Target, a bacterial tautomerase: MPIITIRLAKGRSVEQKRDLARAITNTVVEKLDVNPEWVTVLFDEFDRENWATAGELHSDKYGKGFGKIGSQEYPK

Starting antibody Fv: VH: QVQLVQSGAEVKKPGASVKVSCKASGYTFTNYVMQWVRQAPGQGLEWMGEINPAIDETEYTENFKDRVTMTRDTSTSTVYMELSSLRSEDTAVYYCAREIEDYDGLRYYPVWGQGTLVTVSS VL: DIQMTQSPSSLSASVGDRVTITCGASENVKKFANWYQQKPGKAPKLLIYGADKLQDGVPSRFSGSGSGTDFTLTISSLQPEDFATYYCQNVFSDVDTFGQGTKVEIK

Here is the predicted structure of the unmutated complex.
Amino acid sequence: MPIITIRLAKGRSVEQKRDLARAITNTVVEKLDVNPEWVTVLFDEFDRENWATAGELHSDKYGKGFGKIGSQEYPK
Amino acid sequence: QVQLVQSGAEVKKPGASVKVSCKASGYTFTNYVMQWVRQAPGQGLEWMGEINPAIDETEYTENFKDRVTMTRDTSTSTVYMELSSLRSEDTAVYYCAREIEDYDGLRYYPVWGQGTLVTVSS
Amino acid sequence: DIQMTQSPSSLSASVGDRVTITCGASENVKKFANWYQQKPGKAPKLLIYGADKLQDGVPSRFSGSGSGTDFTLTISSLQPEDFATYYCQNVFSDVDTFGQGTKVEIK
């Protein structure tokens, strides 16, 4: 039973998460030849108080905000 | 092009409520936080609060938190600001503004609605 | 709330003058301060974001500087269309506080 955990910043819509869960499930089914009902996708969302890099909380580094949400213009 | 179109001017009596709409077009509505700012005649800009339309999450200043409600309708790409228990000092132009937050965390308001004059008088 | 205190509250200047407006924050806001221009009857227009970054379409005579608690907007050569009120804004804290404004008038 494949379990995929996605850890990401808070601020994305349920619609985006629904679409992502479907896309990941389809990929896992195709690549691992498993039953879709056996694929679990979990979302762990973090606000800035719960996310630190280089020893600095993102709430201290950036203040208020959600980051750049849902933009397709930024290269991945 | 990104555009915010607000509802028309309103005249209210003290103690009433007003609900101002702000319809967004030209961008993905749920990707950006919407801000509300007011300006009393001859006065400066006063931040009221914000709504993240993706998650229906709001934040208000202490001055307004007991009287303001911000909502959104994702099917019409519209946000609403409702202010209750109106007083004469609530006479102001009310603006919506679309926030951008970039990759470095910089936040700014490049696009504003045209403003909605709310007049509170007996 | 972080207070943003502008100076001066008003000034008179001639076309071609260098104009400097300052904004002091009550707490460290790093580079998370913006500048807006507003003309009577119009919505504010973004000029500068992130203390020193020029918004697209804003003339290069406008510039911003500073970080922490002290911020400056400079107009290198004042033009007739620059007579307006200018606002700084904090965007680091939970409340996006504006300065009280600086009115720039024709002399």

The site consists mostly of loops, with a helical stretch at S59–Y62. It is rich in basic residues, including K10, R48, K64 and K68, and offers the aromatic rings of Y62, F66 and Y74. Target residues carry no prefix, while H: and L: mark the antibody's heavy and light chains, each numbered sequentially.

Every structure and binding effect described here is computed, not measured. Each candidate is made from the best design so far, called the reference, and is compared with it. The starting Fv is the first reference.

## Candidate 1

Q: What happens with H:E50R in CDR-H2 and L:F92Y in CDR-L3?

A: Predicted affinity decreases sharply. In the reference, H:E50 forms a salt bridge with K64, while L:F92 rests against Y62 and G63 and makes a backbone hydrogen bond with K64. The candidate has no reliable modelled pose. Arginine facing a lysine is a plausible cause, though the two substitutions are not separated.

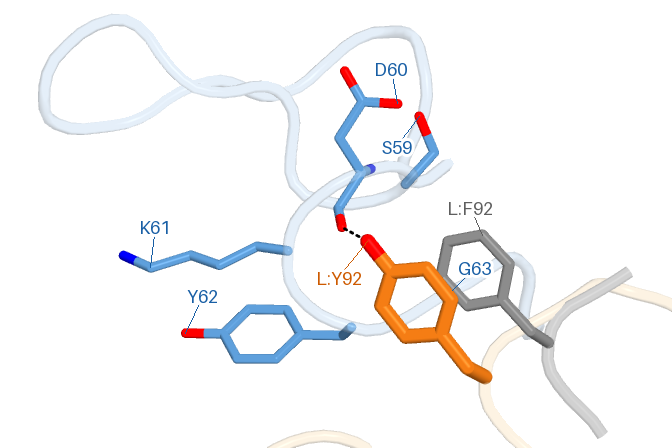
L:F92Y beside target S59–G63, with the old side chain gray, the new one orange and target residues blue. The close-ups each come from a single predicted structure, whose polar contacts are dashed; the text goes by what most predictions agree on, which may be fewer bonds.

## Candidate 2

Q: How does L:Q55E, in CDR-L2, fare?

A: Predicted affinity is essentially unchanged, and the reference stays. Neither glutamine nor glutamate keeps a steady contact with the target, so the added charge has no evident partner.

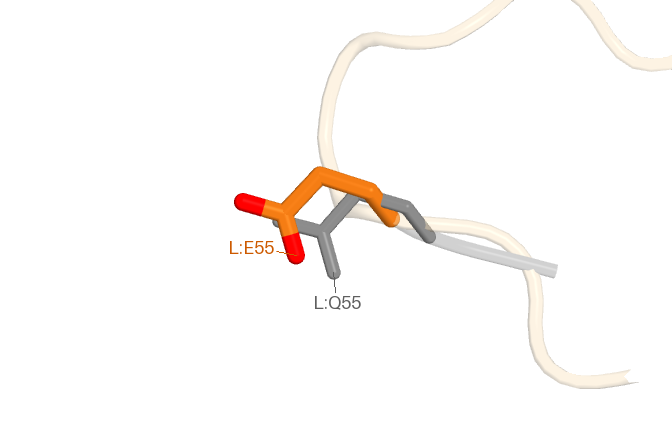
L:Q55E, with no target residue near enough to draw.

## Candidate 3

Q: What follows from H:A54F in CDR-H2 with H:D102L in CDR-H3?

A: The pair is expected to reduce affinity greatly. H:A54 lies against S13 and H:D102 grazes K68, but after the change the complex cannot be modelled with confidence. A phenyl ring may be too large for the alanine's place, and leucine removes an acid near a lysine. Either could contribute.

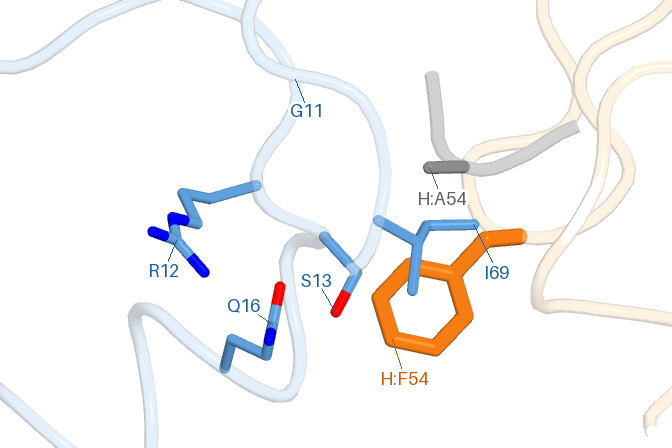
H:A54F near target G11, R12, S13, Q16 and I69.

## Candidate 4

Q: What do H:R98F and H:Y103E, both in CDR-H3, do?

A: Predicted affinity increases, and this candidate becomes the reference. H:R98 has no steady target contact, whereas H:F98 packs against P75. H:E103 replaces the tyrosine's packing on Y74 with a hydrogen bond to it, and also lies against K68. Elsewhere, H:V2 and H:Y27 gain contact with P75, and H:V2 forms a backbone hydrogen bond with K76.

Aromatic rings pair well with proline, and a shift toward negative charge should suit this basic site. The pair seems to help secure the target's C-terminal tail, although neither substitution can be credited alone.

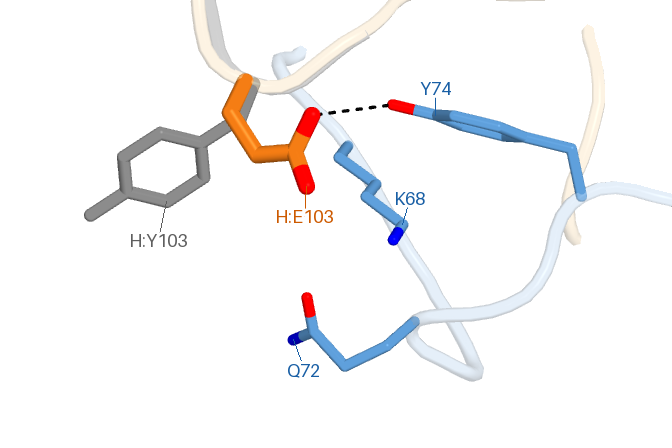
H:Y103E with target K68, Q72 and Y74.

## Candidate 5

Q: How does the design respond to H:V33R in CDR-H1 and H:Y108L in CDR-H3?

A: It is far inferior by the score, with no dependable pose. In the reference, H:V33 gives F66 a compact nonpolar neighbour, a role that a long, charged arginine probably fills poorly. H:Y108 only brushes Y74, but its replacement may matter too.

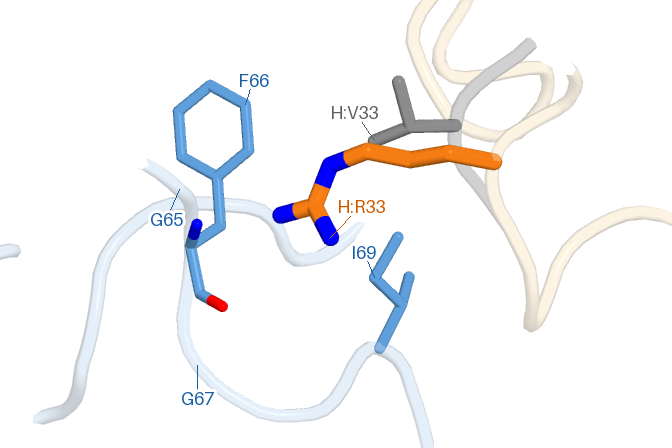
H:V33R beside target G65, F66, G67 and I69.

## Candidate 6

Q: Where do H:E59S in CDR-H2 and H:R107K in CDR-H3 lead?

A: Predicted affinity stays about level, so neither is kept. H:S59 hydrogen-bonds to K64, which the glutamate hardly reaches. H:R107 lies along K64 despite their like charges and bonds to its backbone. H:K107 keeps that bond and adds one to the Y62 backbone, but sits near the positive R48. Contacts with I69, P75 and K76 disappear elsewhere, so gains and losses may cancel.

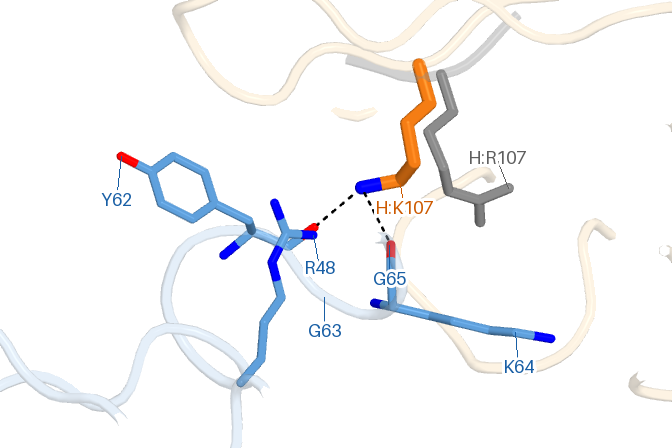
H:R107K with target R48 and Y62–G65.

## Candidate 7

Q: What is the effect of H:D104Y in CDR-H3 together with L:F92Y?

A: The combination is expected to reduce affinity. H:D104 skims Y62, and the tyrosine does little more, skimming K61 as well. L:Y92 retains the G63 contact and K64 backbone bond and gains a hydrogen bond to the D60 backbone, but loses the packing on Y62. H:E50 also stops packing against K64. The new polar bond may not repay the lost packing and acidic charge.

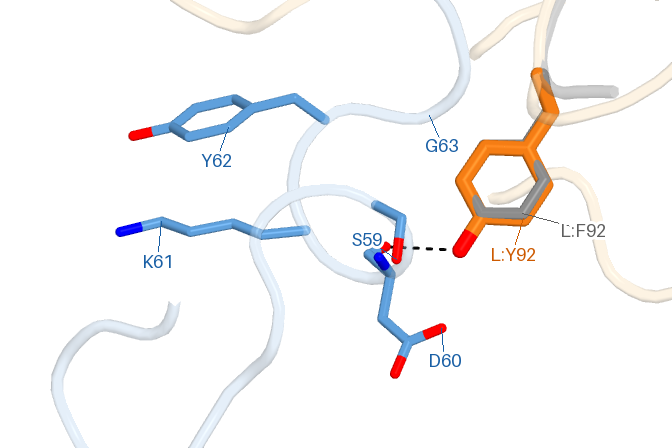
L:F92Y next to target S59–G63.

## Candidate 8

Q: What does L:D94N, in CDR-L3, change?

A: By the score, next to nothing, and it is not adopted. Both residues hydrogen-bond to K64 through their backbone, which probably explains why the side chain's charge matters little.

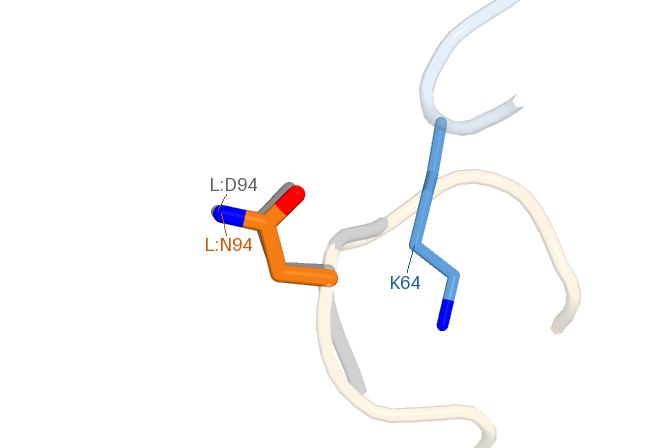
L:D94N beside target K64.

## Candidate 9

Q: How do H:A54N in CDR-H2 and L:F32I in CDR-L1 perform?

A: Predicted affinity decreases steeply, and the pose becomes uncertain. Asparagine is larger and more polar than the alanine against S13, while isoleucine lacks the flat ring that L:F32 lays on Y62. Both replacements of H:A54 suggest limited room, but each comes with a second substitution.

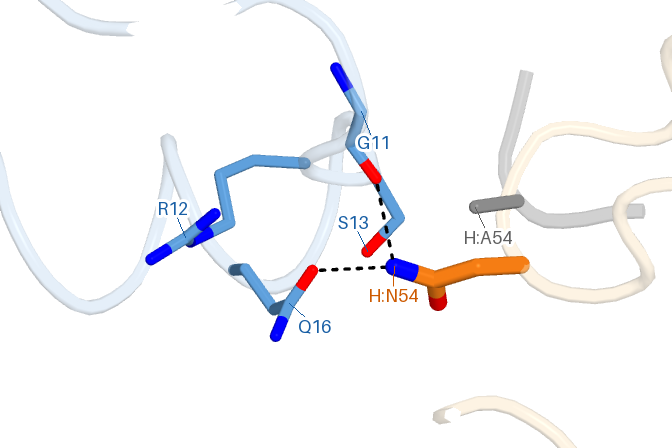
H:A54N near target G11, R12, S13 and Q16.

## Candidate 10

Q: What results from H:Y32K in CDR-H1 and L:F32W in CDR-L1?

A: A large decrease in predicted affinity. The reference packs H:Y32 on P75 and L:F32 on Y62, and the candidate yields no trustworthy arrangement. Lysine trades a ring for positive charge near a basic tail. Tryptophan remains aromatic, but its size may not fit.

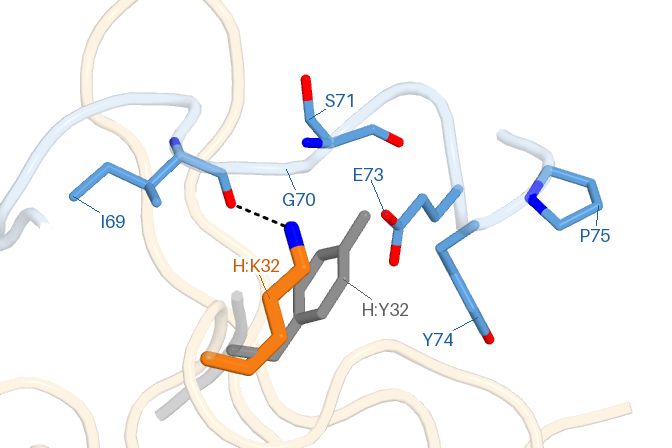
H:Y32K with target I69–S71 and E73–P75.

## Candidate 11

Q: What about H:N52Y in CDR-H2 with L:F32V?

A: This candidate is much inferior by the score, and its placement on the target is unresolved. H:N52 sits against F66, where tyrosine could cause crowding, and valine offers Y62 much less surface than L:F32 does. The responsibility cannot be divided between them.

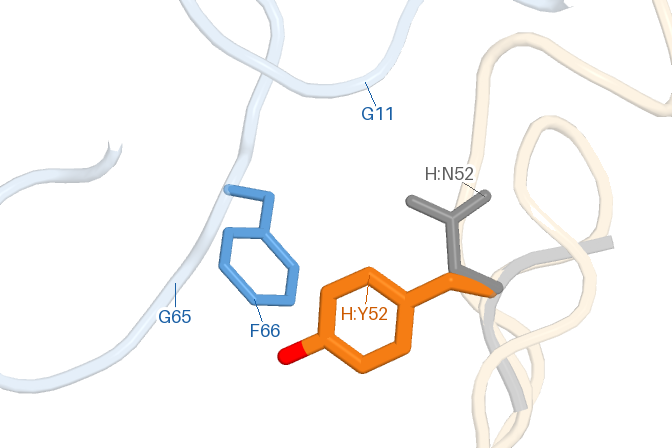
H:N52Y beside target G11, G65 and F66.

## Candidate 12

Q: What comes of H:I100N in CDR-H3 and L:D52S in CDR-L2?

A: They are expected to enhance affinity, and both enter the reference. H:N100 packs on Y74 just as the isoleucine does, and L:52 has no steady target contact in either form. The differences lie nearby: H:Y32 and H:F98 switch from P75 to Y74, and H:Q1 comes to rest on K76 while H:V2 loses its backbone bond there.

The tail may settle better with more rings around Y74. The substituted residues' own contacts do not explain the gain or show which is responsible.

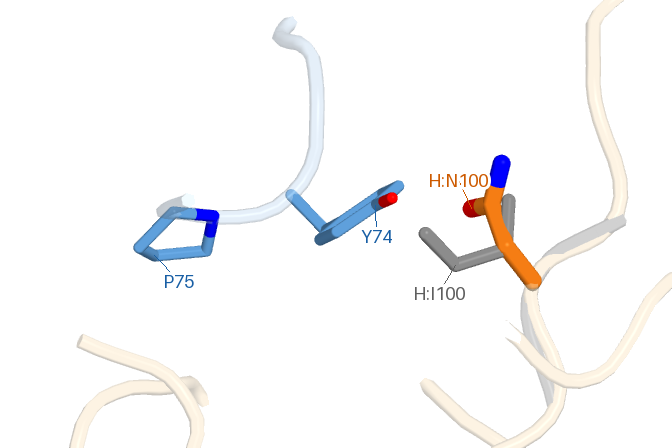
H:I100N with target Y74 and P75.

## Candidate 13

Q: How does H:G105D in CDR-H3 fare alongside L:F32V?

A: Predicted affinity decreases greatly. H:G105 hardly meets Y62, whereas H:D105 packs on Y62 and R48 and forms a salt bridge with R48. H:E101 also gains packing on F66. L:V32, however, only grazes the Y62 ring that phenylalanine packs against.

Losing that aromatic contact may outweigh the additions, or the loop may need glycine's flexibility. A new salt bridge does not guarantee a better design.

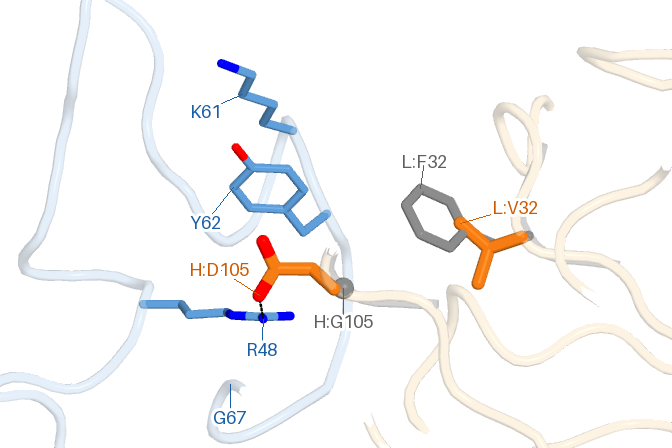
H:G105D and L:F32V with target R48, K61, Y62 and G67.

## Candidate 14

Q: What does H:D104R do on its own in CDR-H3?

A: It is expected to reduce affinity. Both side chains make only glancing contact with Y62, so direct contacts do not account for the result. A longer-range preference for negative charge near this basic site would fit both this substitution and the earlier H:D104Y.

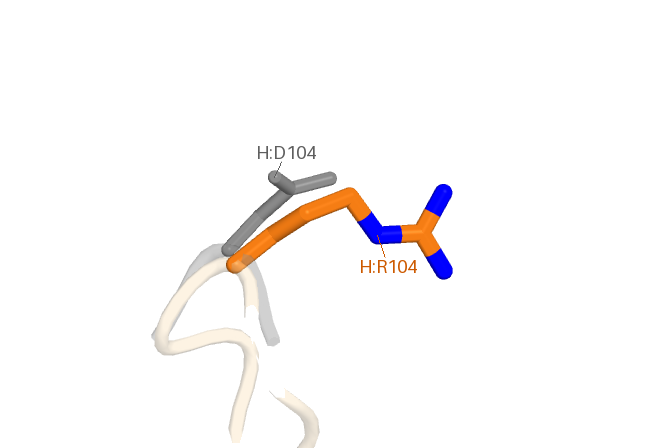
H:D104R, with no target residue close enough to show.

## Candidate 15

Q: What is the outcome of H:D102Y, also in CDR-H3?

A: The candidate is inferior by the score. Aspartate only brushes K68, while tyrosine packs on K76. H:T28 gains hydrogen bonds to E73 and H:D104 a salt bridge with R48, but H:Q1 loses K76, and H:V2 and H:Y27 lose P75. The tyrosine seems to draw the tail away from a more favorable position. Like the earlier leucine, it also removes an acid.

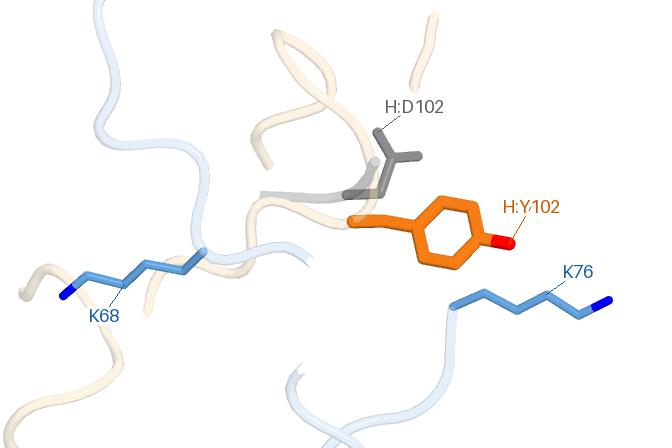
H:D102Y with target K68 and K76.

## Candidate 16

Q: What happens when H:P110I in CDR-H3 joins L:F92V in CDR-L3?

A: Predicted affinity decreases markedly, and no convincing pose emerges. H:P110 lies against Y74, and its rigidity may help shape the loop. L:F92 covers Y62 and G63, which valine may be too short to do. Two separate parts of the interface are altered at once.

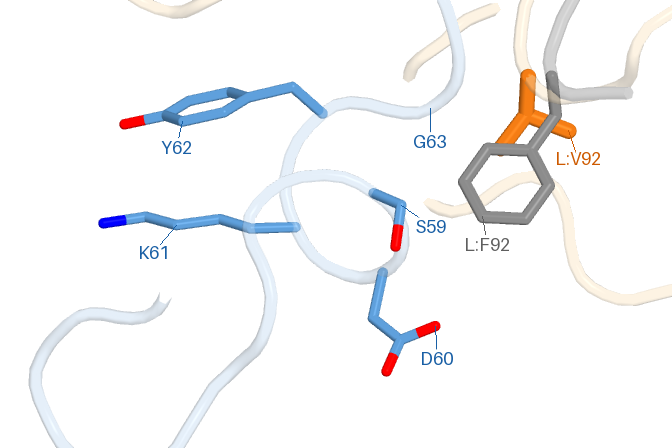
L:F92V beside target S59–G63.

## Candidate 17

Q: And what if L:F92V is paired with H:R107S in CDR-H3?

A: This pair is expected to reduce affinity severely, again leaving the pose in doubt. Serine probably cannot match the arginine's reach along K64 and to its backbone, while valine removes the neighbouring ring. Both may weaken the hold on Y62–K64, though neither is tested alone.

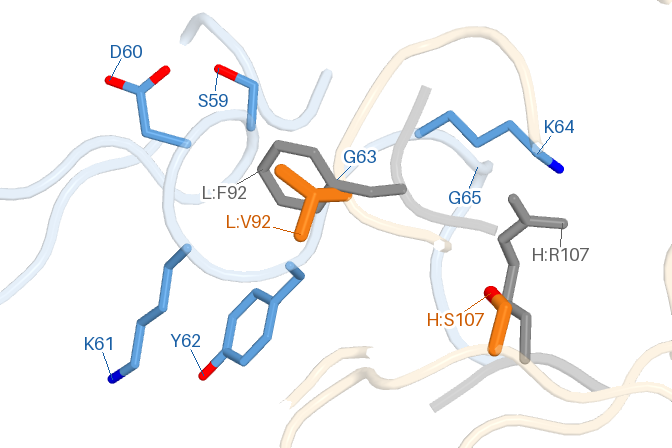
L:F92V and H:R107S with target S59–G65.

## Candidate 18

Q: How does L:Q55E in CDR-L2 fare in the present reference?

A: Predicted affinity increases, and the substitution is kept. L:Q55 now hydrogen-bonds to Y74, whereas glutamate only just touches it, so the contacts do not explain the improvement. Extra negative charge may complement the basic tail in its new position. The same substitution is neutral in candidate 2, which suggests that its value depends on the surrounding design.

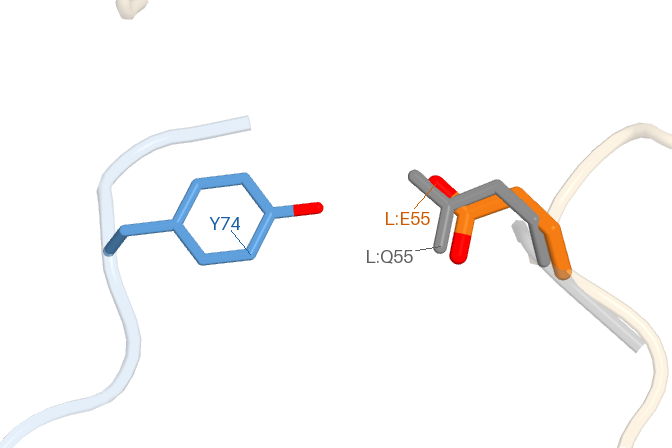
L:Q55E next to target Y74.

## The final design

Candidate 18 is the best overall, carrying H:R98F, H:I100N, H:Y103E, L:D52S and L:Q55E. It is far superior to the start by the score, and its predicted interface is moderately confident.

Final sequence: VH: QVQLVQSGAEVKKPGASVKVSCKASGYTFTNYVMQWVRQAPGQGLEWMGEINPAIDETEYTENFKDRVTMTRDTSTSTVYMELSSLRSEDTAVYYCAFENEDEDGLRYYPVWGQGTLVTVSS VL: DIQMTQSPSSLSASVGDRVTITCGASENVKKFANWYQQKPGKAPKLLIYGASKLEDGVPSRFSGSGSGTDFTLTISSLQPEDFATYYCQNVFSDVDTFGQGTKVEIK

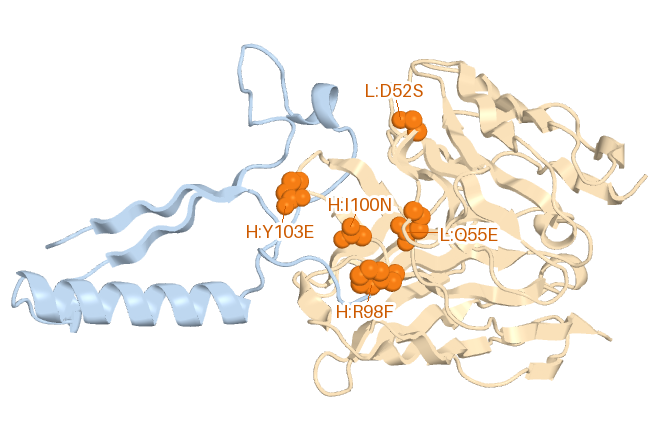
The whole final complex, with the target pale blue, the binder pale orange and side chains that differ from the start as orange spheres.

## What this target wants

The predictions favor acidic partners for the target's basic residues. H:E50, H:E59 and L:D96 form salt bridges with K64, as do H:E57 with K10, H:E101 with R48 and L:D56 with K76. Aspartate is also preferred at H:102 and H:104, despite little direct contact. Basic residues have specific places: L:K30 pairs with E56, and H:R107 reaches the K64 backbone, where lysine appears tolerable.

They also favor well-fitted packing. Y62 takes phenylalanines at L:32 and L:92, and F66 takes the modestly sized H:V33, H:N52 and H:I55. The tail is held by H:V2, H:Y32, H:F98, H:N100 and H:P110 around Y74, with H:V2 and H:Y27 on P75. All the retained changes come in candidates that alter contacts with this tail.

The predictions argue against adding positive charge, enlarging H:V33, H:N52 or H:A54, replacing either phenylalanine at Y62, or pulling P75 from its partners. Apart from the results for H:D102 and H:D104, these cautions rest on paired substitutions, so the blame on any single position remains an inference.